The starting design is a 77-residue helical minibinder that lays its second and third helices against a STAS/SEC14 domain-containing protein from Bacteroidota. All structures and binding changes here are computed from predicted interfaces, not measured.

Target: MNIIEDNEYAEVSYDPDLKLGKIIWKKKTPTEEYRHAFTTLLEFSKTHDVDNFLSDIRNQGVVAPENRKWFESEMLPKAIKAGLKRAGSVFDGNVFKKYYMNMIIKVSNKFGMPLKLFNSEAEAIEWFKSFEE

Starting binder: DSEILEELFELFAQLEELLKNGDIDEEAVVRLASAVLKKIEEIAKKFGEEDADIIFDMFMEILVKAEDKYEEKEEKQ

This is the structural model for those sequences.
Amino acid sequence: MNIIEDNEYAEVSYDPDLKLGKIIWKKKTPTEEYRHAFTTLLEFSKTHDVDNFLSDIRNQGVVAPENRKWFESEMLPKAIKAGLKRAGSVFDGNVFKKYYMNMIIKVSNKFGMPLKLFNSEAEAIEWFKSFEE
Amino acid sequence: DSEILEELFELFAQLEELLKNGDIDEEAVVRLASAVLKKIEEIAKKFGEEDADIIFDMFMEILVKAEDKYEEKEEKQ
Repeated sequence: MNIIEDNEYAEVSYDPDLKLGKIIWKKKTPTEEYRHAFTTLLEFSKTHDVDNFLSDIRNQGVVAPENRKWFESEMLPKAIKAGLKRAGSVFDGNVFKKYYMNMIIKVSNKFGMPLKLFNSEAEAIEWFKSFEE
Repeated sequence: DSEILEELFELFAQLEELLKNGDIDEEAVVRLASAVLKKIEEIAKKFGEEDADIIFDMFMEILVKAEDKYEEKEEKQ
């Protein structure tokens, strides 16, 4: 696991064996830093294969609707065009996070990219590995 | 003519009142927020997911504004 950026709000990393980009959210994140974490990984994907994406939202905090809509309209299409095959999110079972993520899952399904919720990173990794031969 | 919408906006008003003064009763906030989500699910069944999503976004804006006000109070202390 290679650290791309680690700051107050998020850790962005890459696993070359899994072709996995990962963001671990640490707390409520201002708009600029929220968007920066995703654009950093998108830039990284220009020079590295990123088939799998994992977002650990257990400590993410409240995400403003403006940022969710930006993610759905700007980041998802760009990530899929860049080659992203599947995505997952680790959450703590919180019903608000579940509703929030289901809104994103509906948009991701419209683009044809599976996005699933997991209770742990280990479960998400097993799911990513199931697409390997 | 939906009584569900009236009940929902009453829940919003109660939540905003609880968050207004910074003297936050976390159990009351969780109870009210859970009631709001239950009403959002009812709206989804009766009126469709698009309307429910709009209401959810209104709810999230309330939470974002409340959290911003709480942080401002802490910075001034």

Binder helix 2 covers the target's Val95, Phe96 and Tyr99. Helix 3 shares that hydrophobic patch, extends across target Val62, Ala64 and Pro65, and pairs acidic side chains with target Lys28, Arg68, Lys69 and Lys106. Each step makes replacements in the reference, meaning the best binder so far, and is compared with it.

Step 1 combines p.Leu37Tyr, p.Glu49Tyr, p.Asp53Ile and p.Asp57Trp. Leu37 rests on target Val95 and Phe96, Glu49 pairs with target Lys106, Asp53 hydrogen-bonds to target Tyr99, and Asp57 forms salt bridges with target Arg68 and Lys69. Predicted affinity falls sharply. No reliable pose emerges, plausibly because three acids facing a basic surface give way to bulky, uncharged groups.

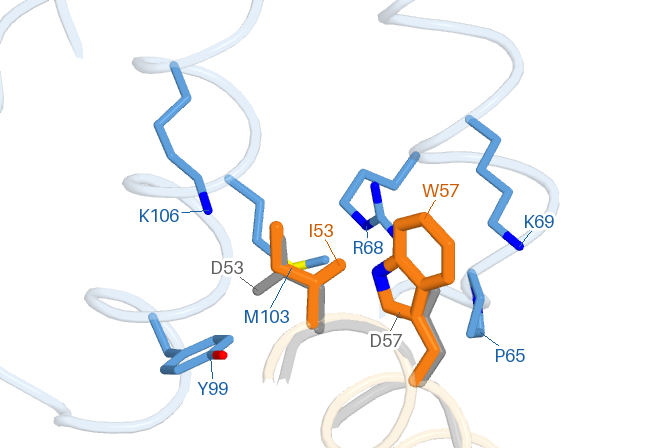
Replacements p.Asp57Trp and p.Asp53Ile are overlaid on the earlier pose near target Arg68, Lys69 and Tyr99, with old side chains gray, new ones orange and target residues blue. These views use one predicted model apiece and draw its polar contacts as dashes; the discussion ignores those that don't recur across predictions.

Step 2 makes p.Phe59Leu in helix 3, where the original ring meets target Phe96. The variant is expected to be a much stronger binder and becomes the reference. Leu59 keeps the same partner, so the contacts alone don't explain the gain. A smaller, more adaptable hydrophobe may settle against the target's ring more comfortably.

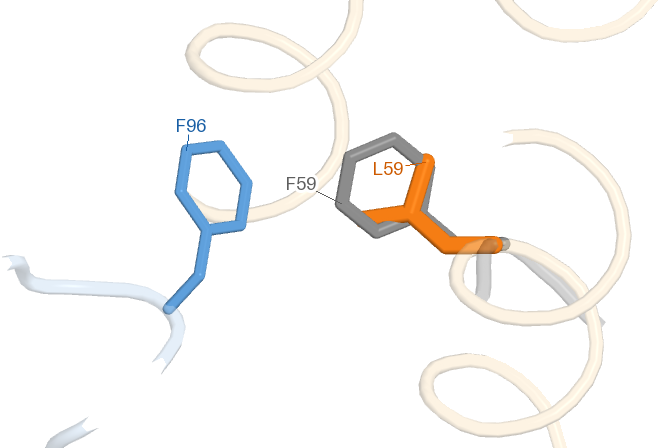
Replacement p.Phe59Leu is shown beside target Phe96.

Step 3 tries p.Ala33Phe, p.Glu49Asp, p.Asp57Gln and p.Leu63Met. Ala33 and Leu63 both touch target Phe96, while the two acids pair with target Lys106, Arg68 and Lys69. This set scores far below the reference and cannot be placed with confidence. Crowding at binder position 33 and loss of charge at 57 are both candidate causes.

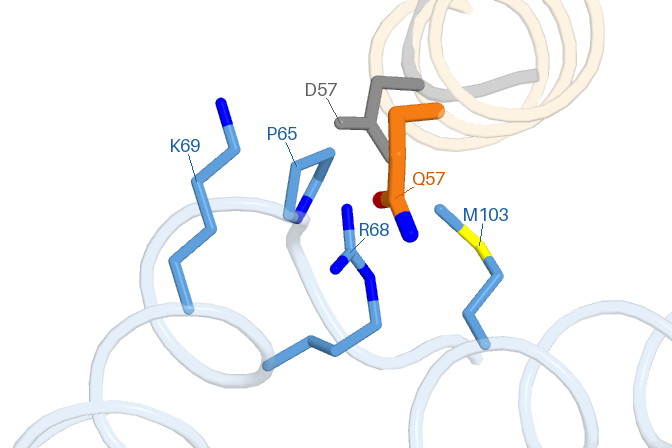
Replacement p.Asp57Gln is overlaid on the earlier pose near target Pro65, Arg68 and Lys69.

Step 4 brings p.Leu37Val, p.Phe56Ile, p.Leu63Phe and p.Glu71Val. Leu37 and Leu63 contact target Phe96, Phe56 sits against target Tyr99, Tyr100 and Met103, and Glu71 grazes target Lys28. Predicted affinity drops steeply, and the pose becomes uncertain. Reshaping three hydrophobic contacts together probably spoils the fit, even though all stay nonpolar.

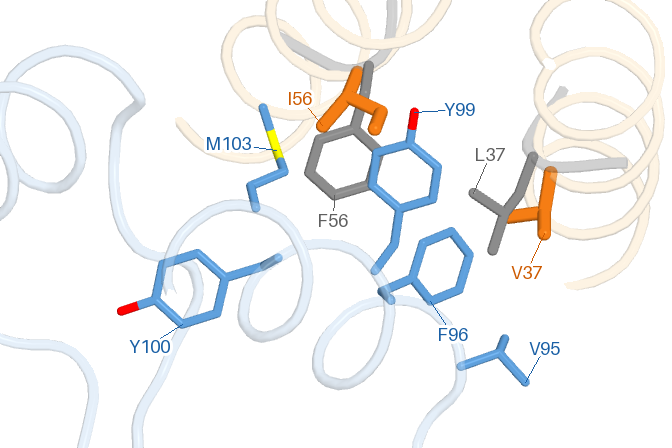
Replacements p.Phe56Ile and p.Leu37Val are overlaid on the earlier pose by target Phe96, Tyr99 and Tyr100.

Step 5 is p.Glu61Thr, at a helix 3 residue leaning on target Pro65. Predicted affinity is essentially unchanged, and the reference stays. The shorter threonine only brushes the proline, which suggests this contact contributes little.

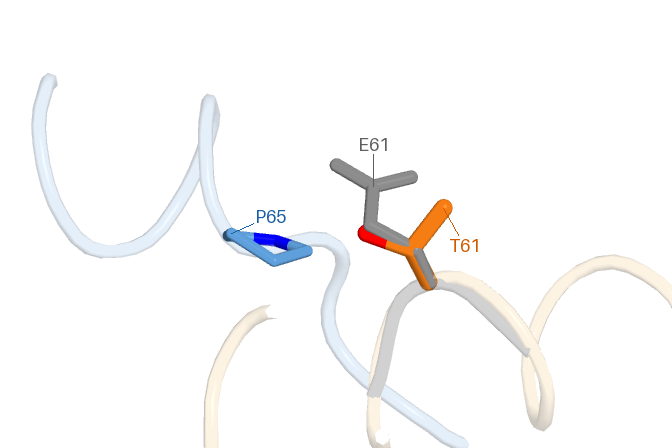
Replacement p.Glu61Thr appears next to target Pro65.

Step 6 groups p.Ser34Glu, p.Asp53Glu, p.Asp68Gln and p.Glu71Lys. Ser34 skims target Phe96, Asp53 bonds with target Tyr99 and Lys106, and Asp68 pairs with target Lys28, which Glu71 just reaches. The combination is expected to reduce affinity greatly. Glu34 now lies against target Phe96, while Glu53 trades its polar partners for target Arg68. Gln68 loses the salt bridge, and Lys71 has no lasting contact. Disturbed charge pairing may be responsible, though no single replacement can be blamed.

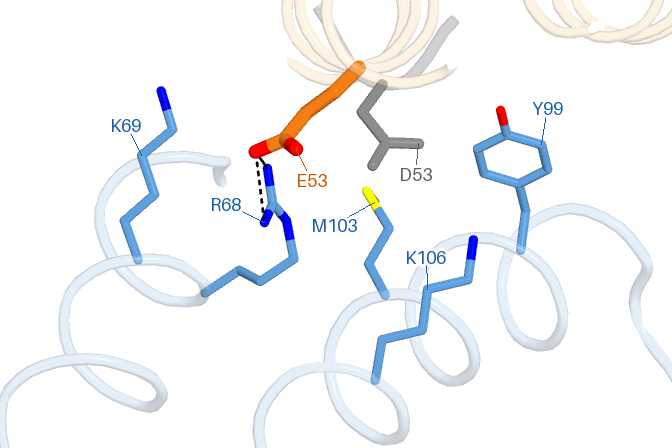
Replacement p.Asp53Glu is shown among target Arg68, Tyr99, Met103 and Lys106.

Step 7 tests p.Val30Gln, at a helix 2 site with no regular target partner. It scores level with the reference and is not kept. Gln30 reaches the edge of target Phe96, apparently too lightly to matter.

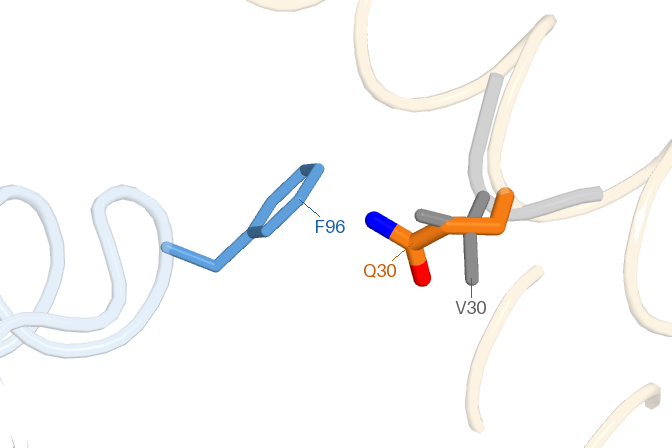
Replacement p.Val30Gln is drawn with target Phe96.

Step 8 introduces p.Leu63Trp, where leucine nestles against target Val62 and Phe96. The variant is expected to be a weaker binder. Tryptophan keeps both partners, but binder Glu67 loses its hydrogen bond to the backbone of target Val62. The large indole may nudge this stretch of helix out of position.

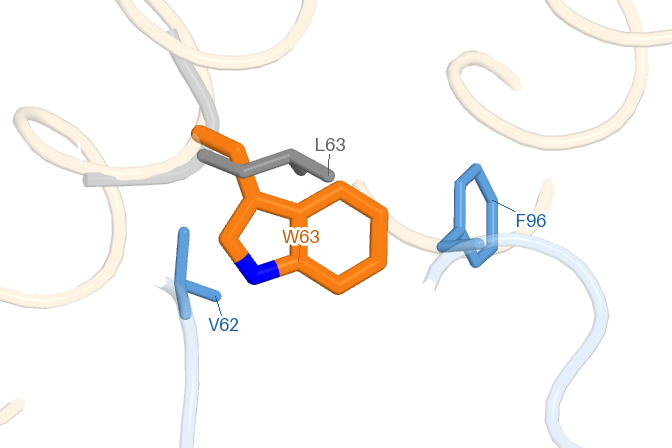
Replacement p.Leu63Trp appears with target Val62 and Phe96.

Step 9 applies p.Ala52Gln, p.Phe56Gln, p.Glu61Thr and p.Leu63Ile. Ala52 borders target Tyr99, Phe56 covers that ring and its neighbors, Glu61 meets target Pro65, and Leu63 meets target Val62 and Phe96. Predicted affinity falls a long way, with no dependable pose. Swapping an aromatic ring for a polar amide at binder position 56 is a likely contributor, whereas p.Glu61Thr is neutral alone.

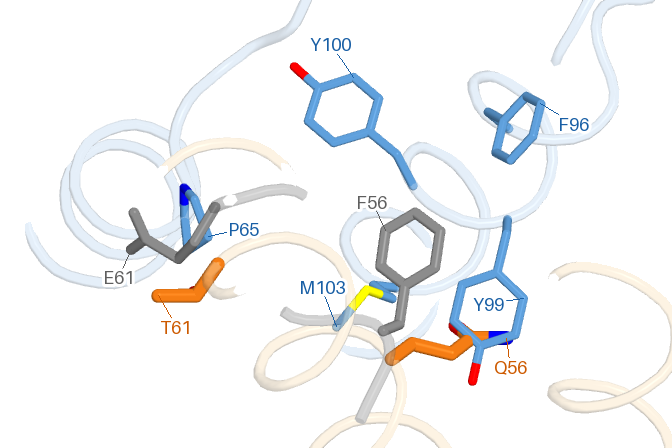
Replacements p.Phe56Gln and p.Glu61Thr are overlaid on the earlier pose near target Pro65, Tyr99, Tyr100 and Met103.

Step 10 makes p.Ala52Ile, where a helix 3 methyl group lightly touches target Tyr99. It scores far below the reference. Isoleucine makes the same faint contact, so the contacts offer no explanation. Its branched side chain may fit poorly or favor the helix less than alanine does.

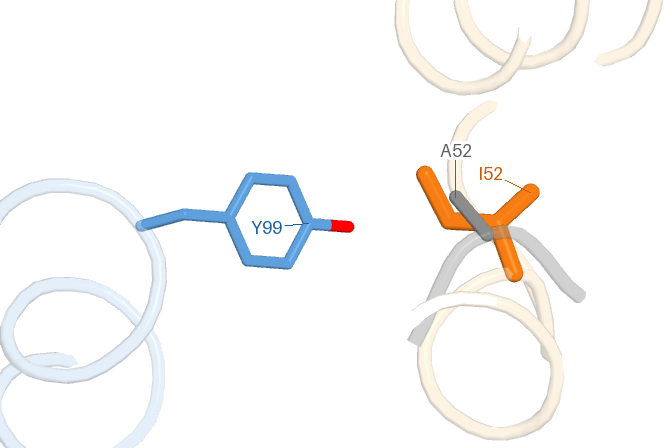
Replacement p.Ala52Ile is shown beside target Tyr99.

Step 11 joins p.Leu37Phe, p.Asp53Tyr, p.Phe56Met and p.Asp57Glu. The first three original residues all engage target Tyr99, and Asp57 pairs with target Arg68 and Lys69. The result is expected to be a much weaker binder, and its placement is unresolved. Keeping a negative charge at binder position 57 is not enough here, perhaps because the packing around the tyrosine changes so much.

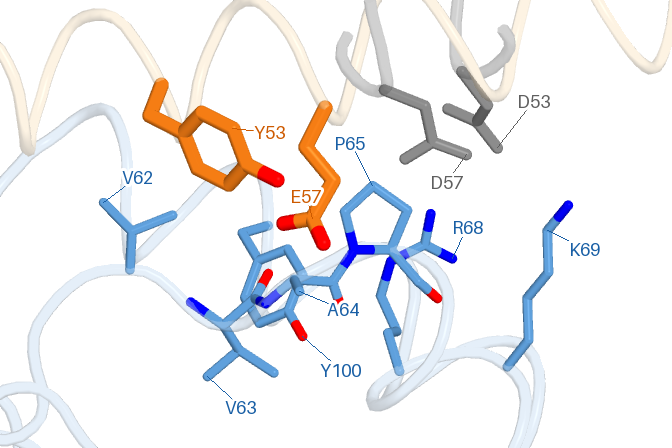
Replacements p.Asp57Glu and p.Asp53Tyr are drawn with target Pro65, Arg68, Lys69 and Tyr100.

Step 12 combines p.Gly22Pro, p.Val30Gln, p.Ile40Val and p.Lys69Arg. Of the original binder residues, only Ile40 in helix 2 has a steady partner, target Tyr99. Predicted affinity rises, and all four replacements enter the reference. Val40 still meets the tyrosine and Gln30 brushes target Phe96, while binder Pro22 and Arg69 stay off the interface. Proline may stiffen its loop, or valine may ease the packing, but neither is tested alone.

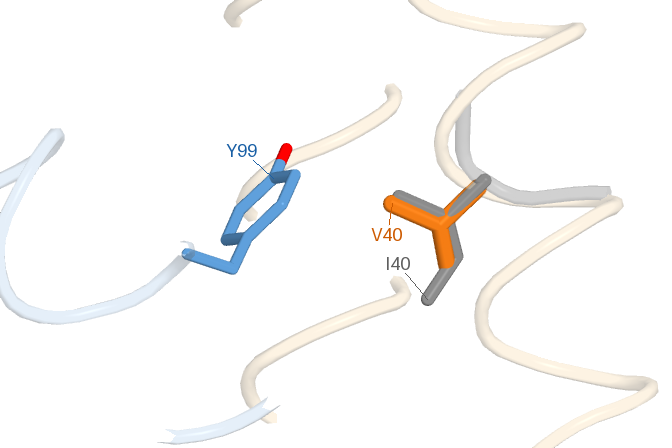
Replacement p.Ile40Val appears next to target Tyr99.

Step 13 alters helix 3 with p.Phe56Leu, p.Asp57Leu, p.Met60Lys and p.Val64Ser. Phe56 lies on target Tyr99, Tyr100 and Met103, Asp57 and Met60 on target Pro65, and Val64 on target Val62 and Ala64. Predicted affinity plunges, and no convincing complex forms. The set removes hydrophobic surface and an acid while adding positive charge near basic target residues, any of which could hurt.

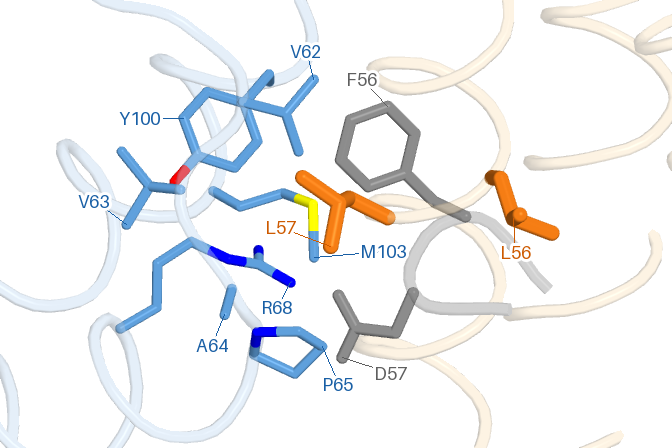
Replacements p.Asp57Leu and p.Phe56Leu are shown with target Pro65, Arg68, Tyr100 and Met103.

Step 14 tries p.Ala33Ile, p.Ser34Met, p.Val64Asp and p.Glu67Gln. Ala33 and Ser34 face target Phe96, Val64 covers target Val62 and Ala64, and Glu67 hydrogen-bonds to that target loop's backbone. The variant scores well below the reference, without a trustworthy pose. Pressing a carboxylate against nonpolar loop residues is one plausible cost, and extra bulk on helix 2 is another.

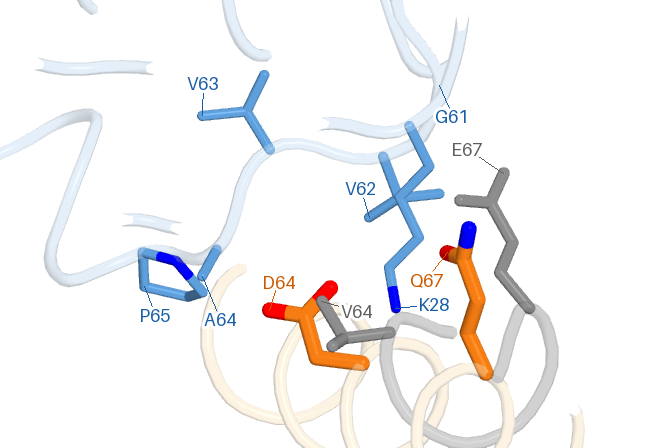
Replacements p.Glu67Gln and p.Val64Asp are overlaid on the earlier pose near target Lys28, Val62 and Ala64.

Step 15 is p.Asp68Ser, at an acid that forms a salt bridge with target Lys28. Predicted affinity holds about steady, so the reference keeps aspartate. Serine hydrogen-bonds to the same lysine, which may make up for the lost ion pair.

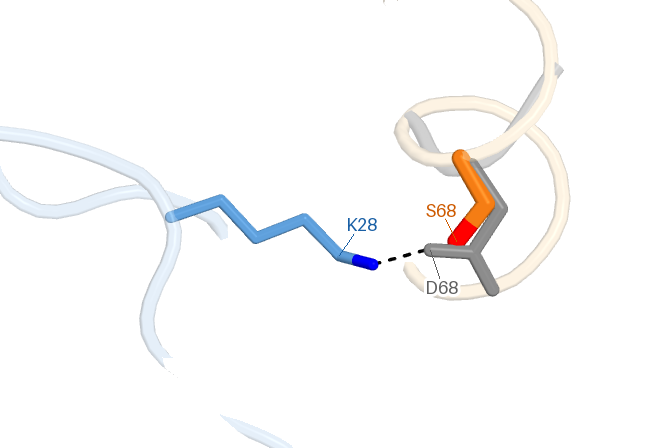
Replacement p.Asp68Ser is drawn beside target Lys28.

Step 16 makes p.Asp57Tyr, where aspartate rests on target Pro65 and pairs with target Arg68 and Lys69. This one replacement is expected to reduce affinity severely, and it leaves the pose undefined. A large neutral ring cannot form those salt bridges, so a compact acid seems important here.

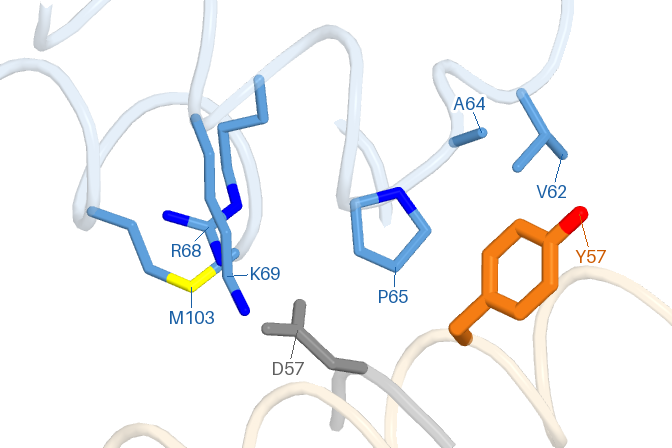
Replacement p.Asp57Tyr is shown with target Pro65, Arg68 and Lys69.

Step 17 brings p.Glu49Met, p.Leu59Gly, p.Leu63Val and p.Glu67Asp. Glu49 pairs with target Lys106, both leucines touch target Phe96, and Glu67 lies along target Lys28, Gly61 and Val62. Predicted affinity falls heavily. Met49 merely grazes target Tyr99, Gly59 loses contact, Val63 hardly reaches target Phe96, and Asp67 instead makes a backbone hydrogen bond with target Lys28. Binder Phe56 and Met60 pick up target Phe96 and Val62 respectively, apparently too little to offset the lost packing and salt bridge. Glycine may also loosen the helix.

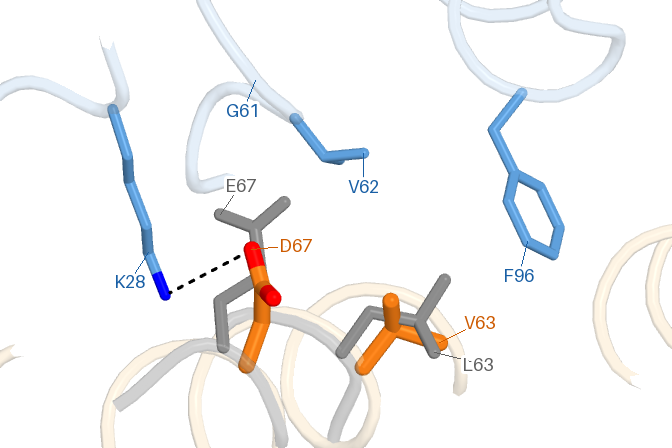
Replacements p.Glu67Asp and p.Leu63Val appear with target Lys28, Gly61, Val62 and Phe96.

Step 18 groups p.Glu3Arg, p.Asp53His, p.Leu63Met and p.Lys73Gln. Glu3 and Lys73 have no stable target contacts, Asp53 engages target Tyr99, Met103 and Lys106, and Leu63 touches target Val62 and Phe96. The set scores about even with the reference and is not adopted. His53 retains only target Met103, and Met63 only target Val62. The polar bonds of binder Asp53 therefore look dispensable, unless another replacement compensates.

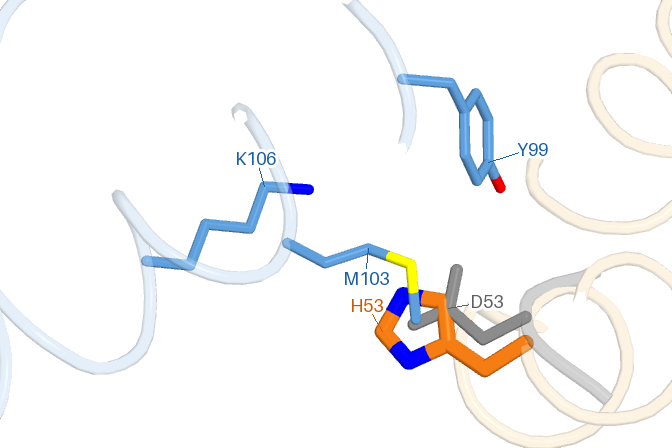
Replacement p.Asp53His is drawn among target Tyr99, Met103 and Lys106.

Step 19 takes p.Leu63Met alone, at the leucine touching target Val62 and Phe96. Predicted affinity barely moves, and the reference stands. Methionine keeps the valine contact but not the aromatic one, suggesting that a flexible hydrophobe of similar size suffices.

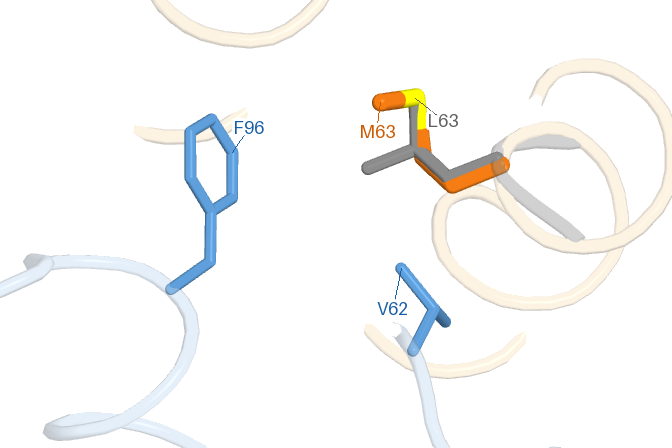
Replacement p.Leu63Met is shown with target Val62 and Phe96.

The best design overall is the one from step 12: DSEILEELFELFAQLEELLKNPDIDEEAVQRLASAVLKKVEEIAKKFGEEDADIIFDMLMEILVKAEDRYEEKEEKQ

It carries p.Phe59Leu together with p.Gly22Pro, p.Val30Gln, p.Ile40Val and p.Lys69Arg. Its interface is confidently modelled, and it is expected to be a much stronger binder than the starting design.

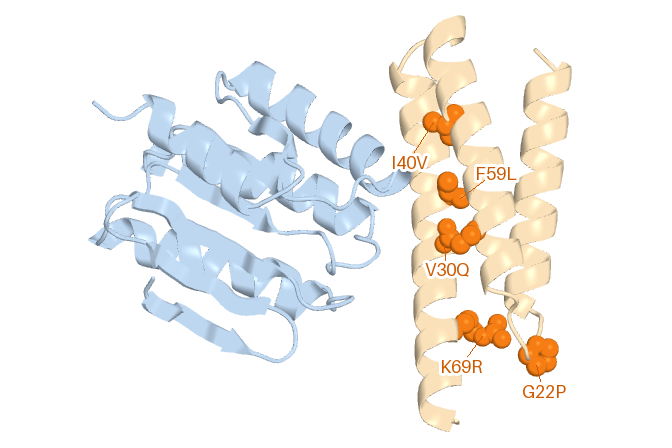
The whole final complex is shown with the target pale blue, the binder pale orange and side chains that differ from the start as orange spheres.

For this target, the predictions favor a closely fitted hydrophobic face bordered by acids. Binder Ala33, Leu37, Val40, Phe56 and Leu59 cover the patch around target Phe96 and Tyr99, and leucine over phenylalanine at 59 is the clearest gain. Binder Met60, Leu63 and Val64 cover the target stretch from Val62 to Pro65, with leucine or methionine acceptable at 63. Among the binder's acids, Asp57 facing target Arg68 and Lys69 has the best support, since every variant that changes it loses a reliable pose. Glu49 and Glu67 are sensible to keep, although, like Phe56, they change only in groups. Binder positions 61 and 68 accept small polar side chains, and 53 appears to tolerate histidine. The predictions argue against tyrosine at 57, isoleucine in place of the small Ala52, tryptophan at 63, and reshaping several central contacts at once.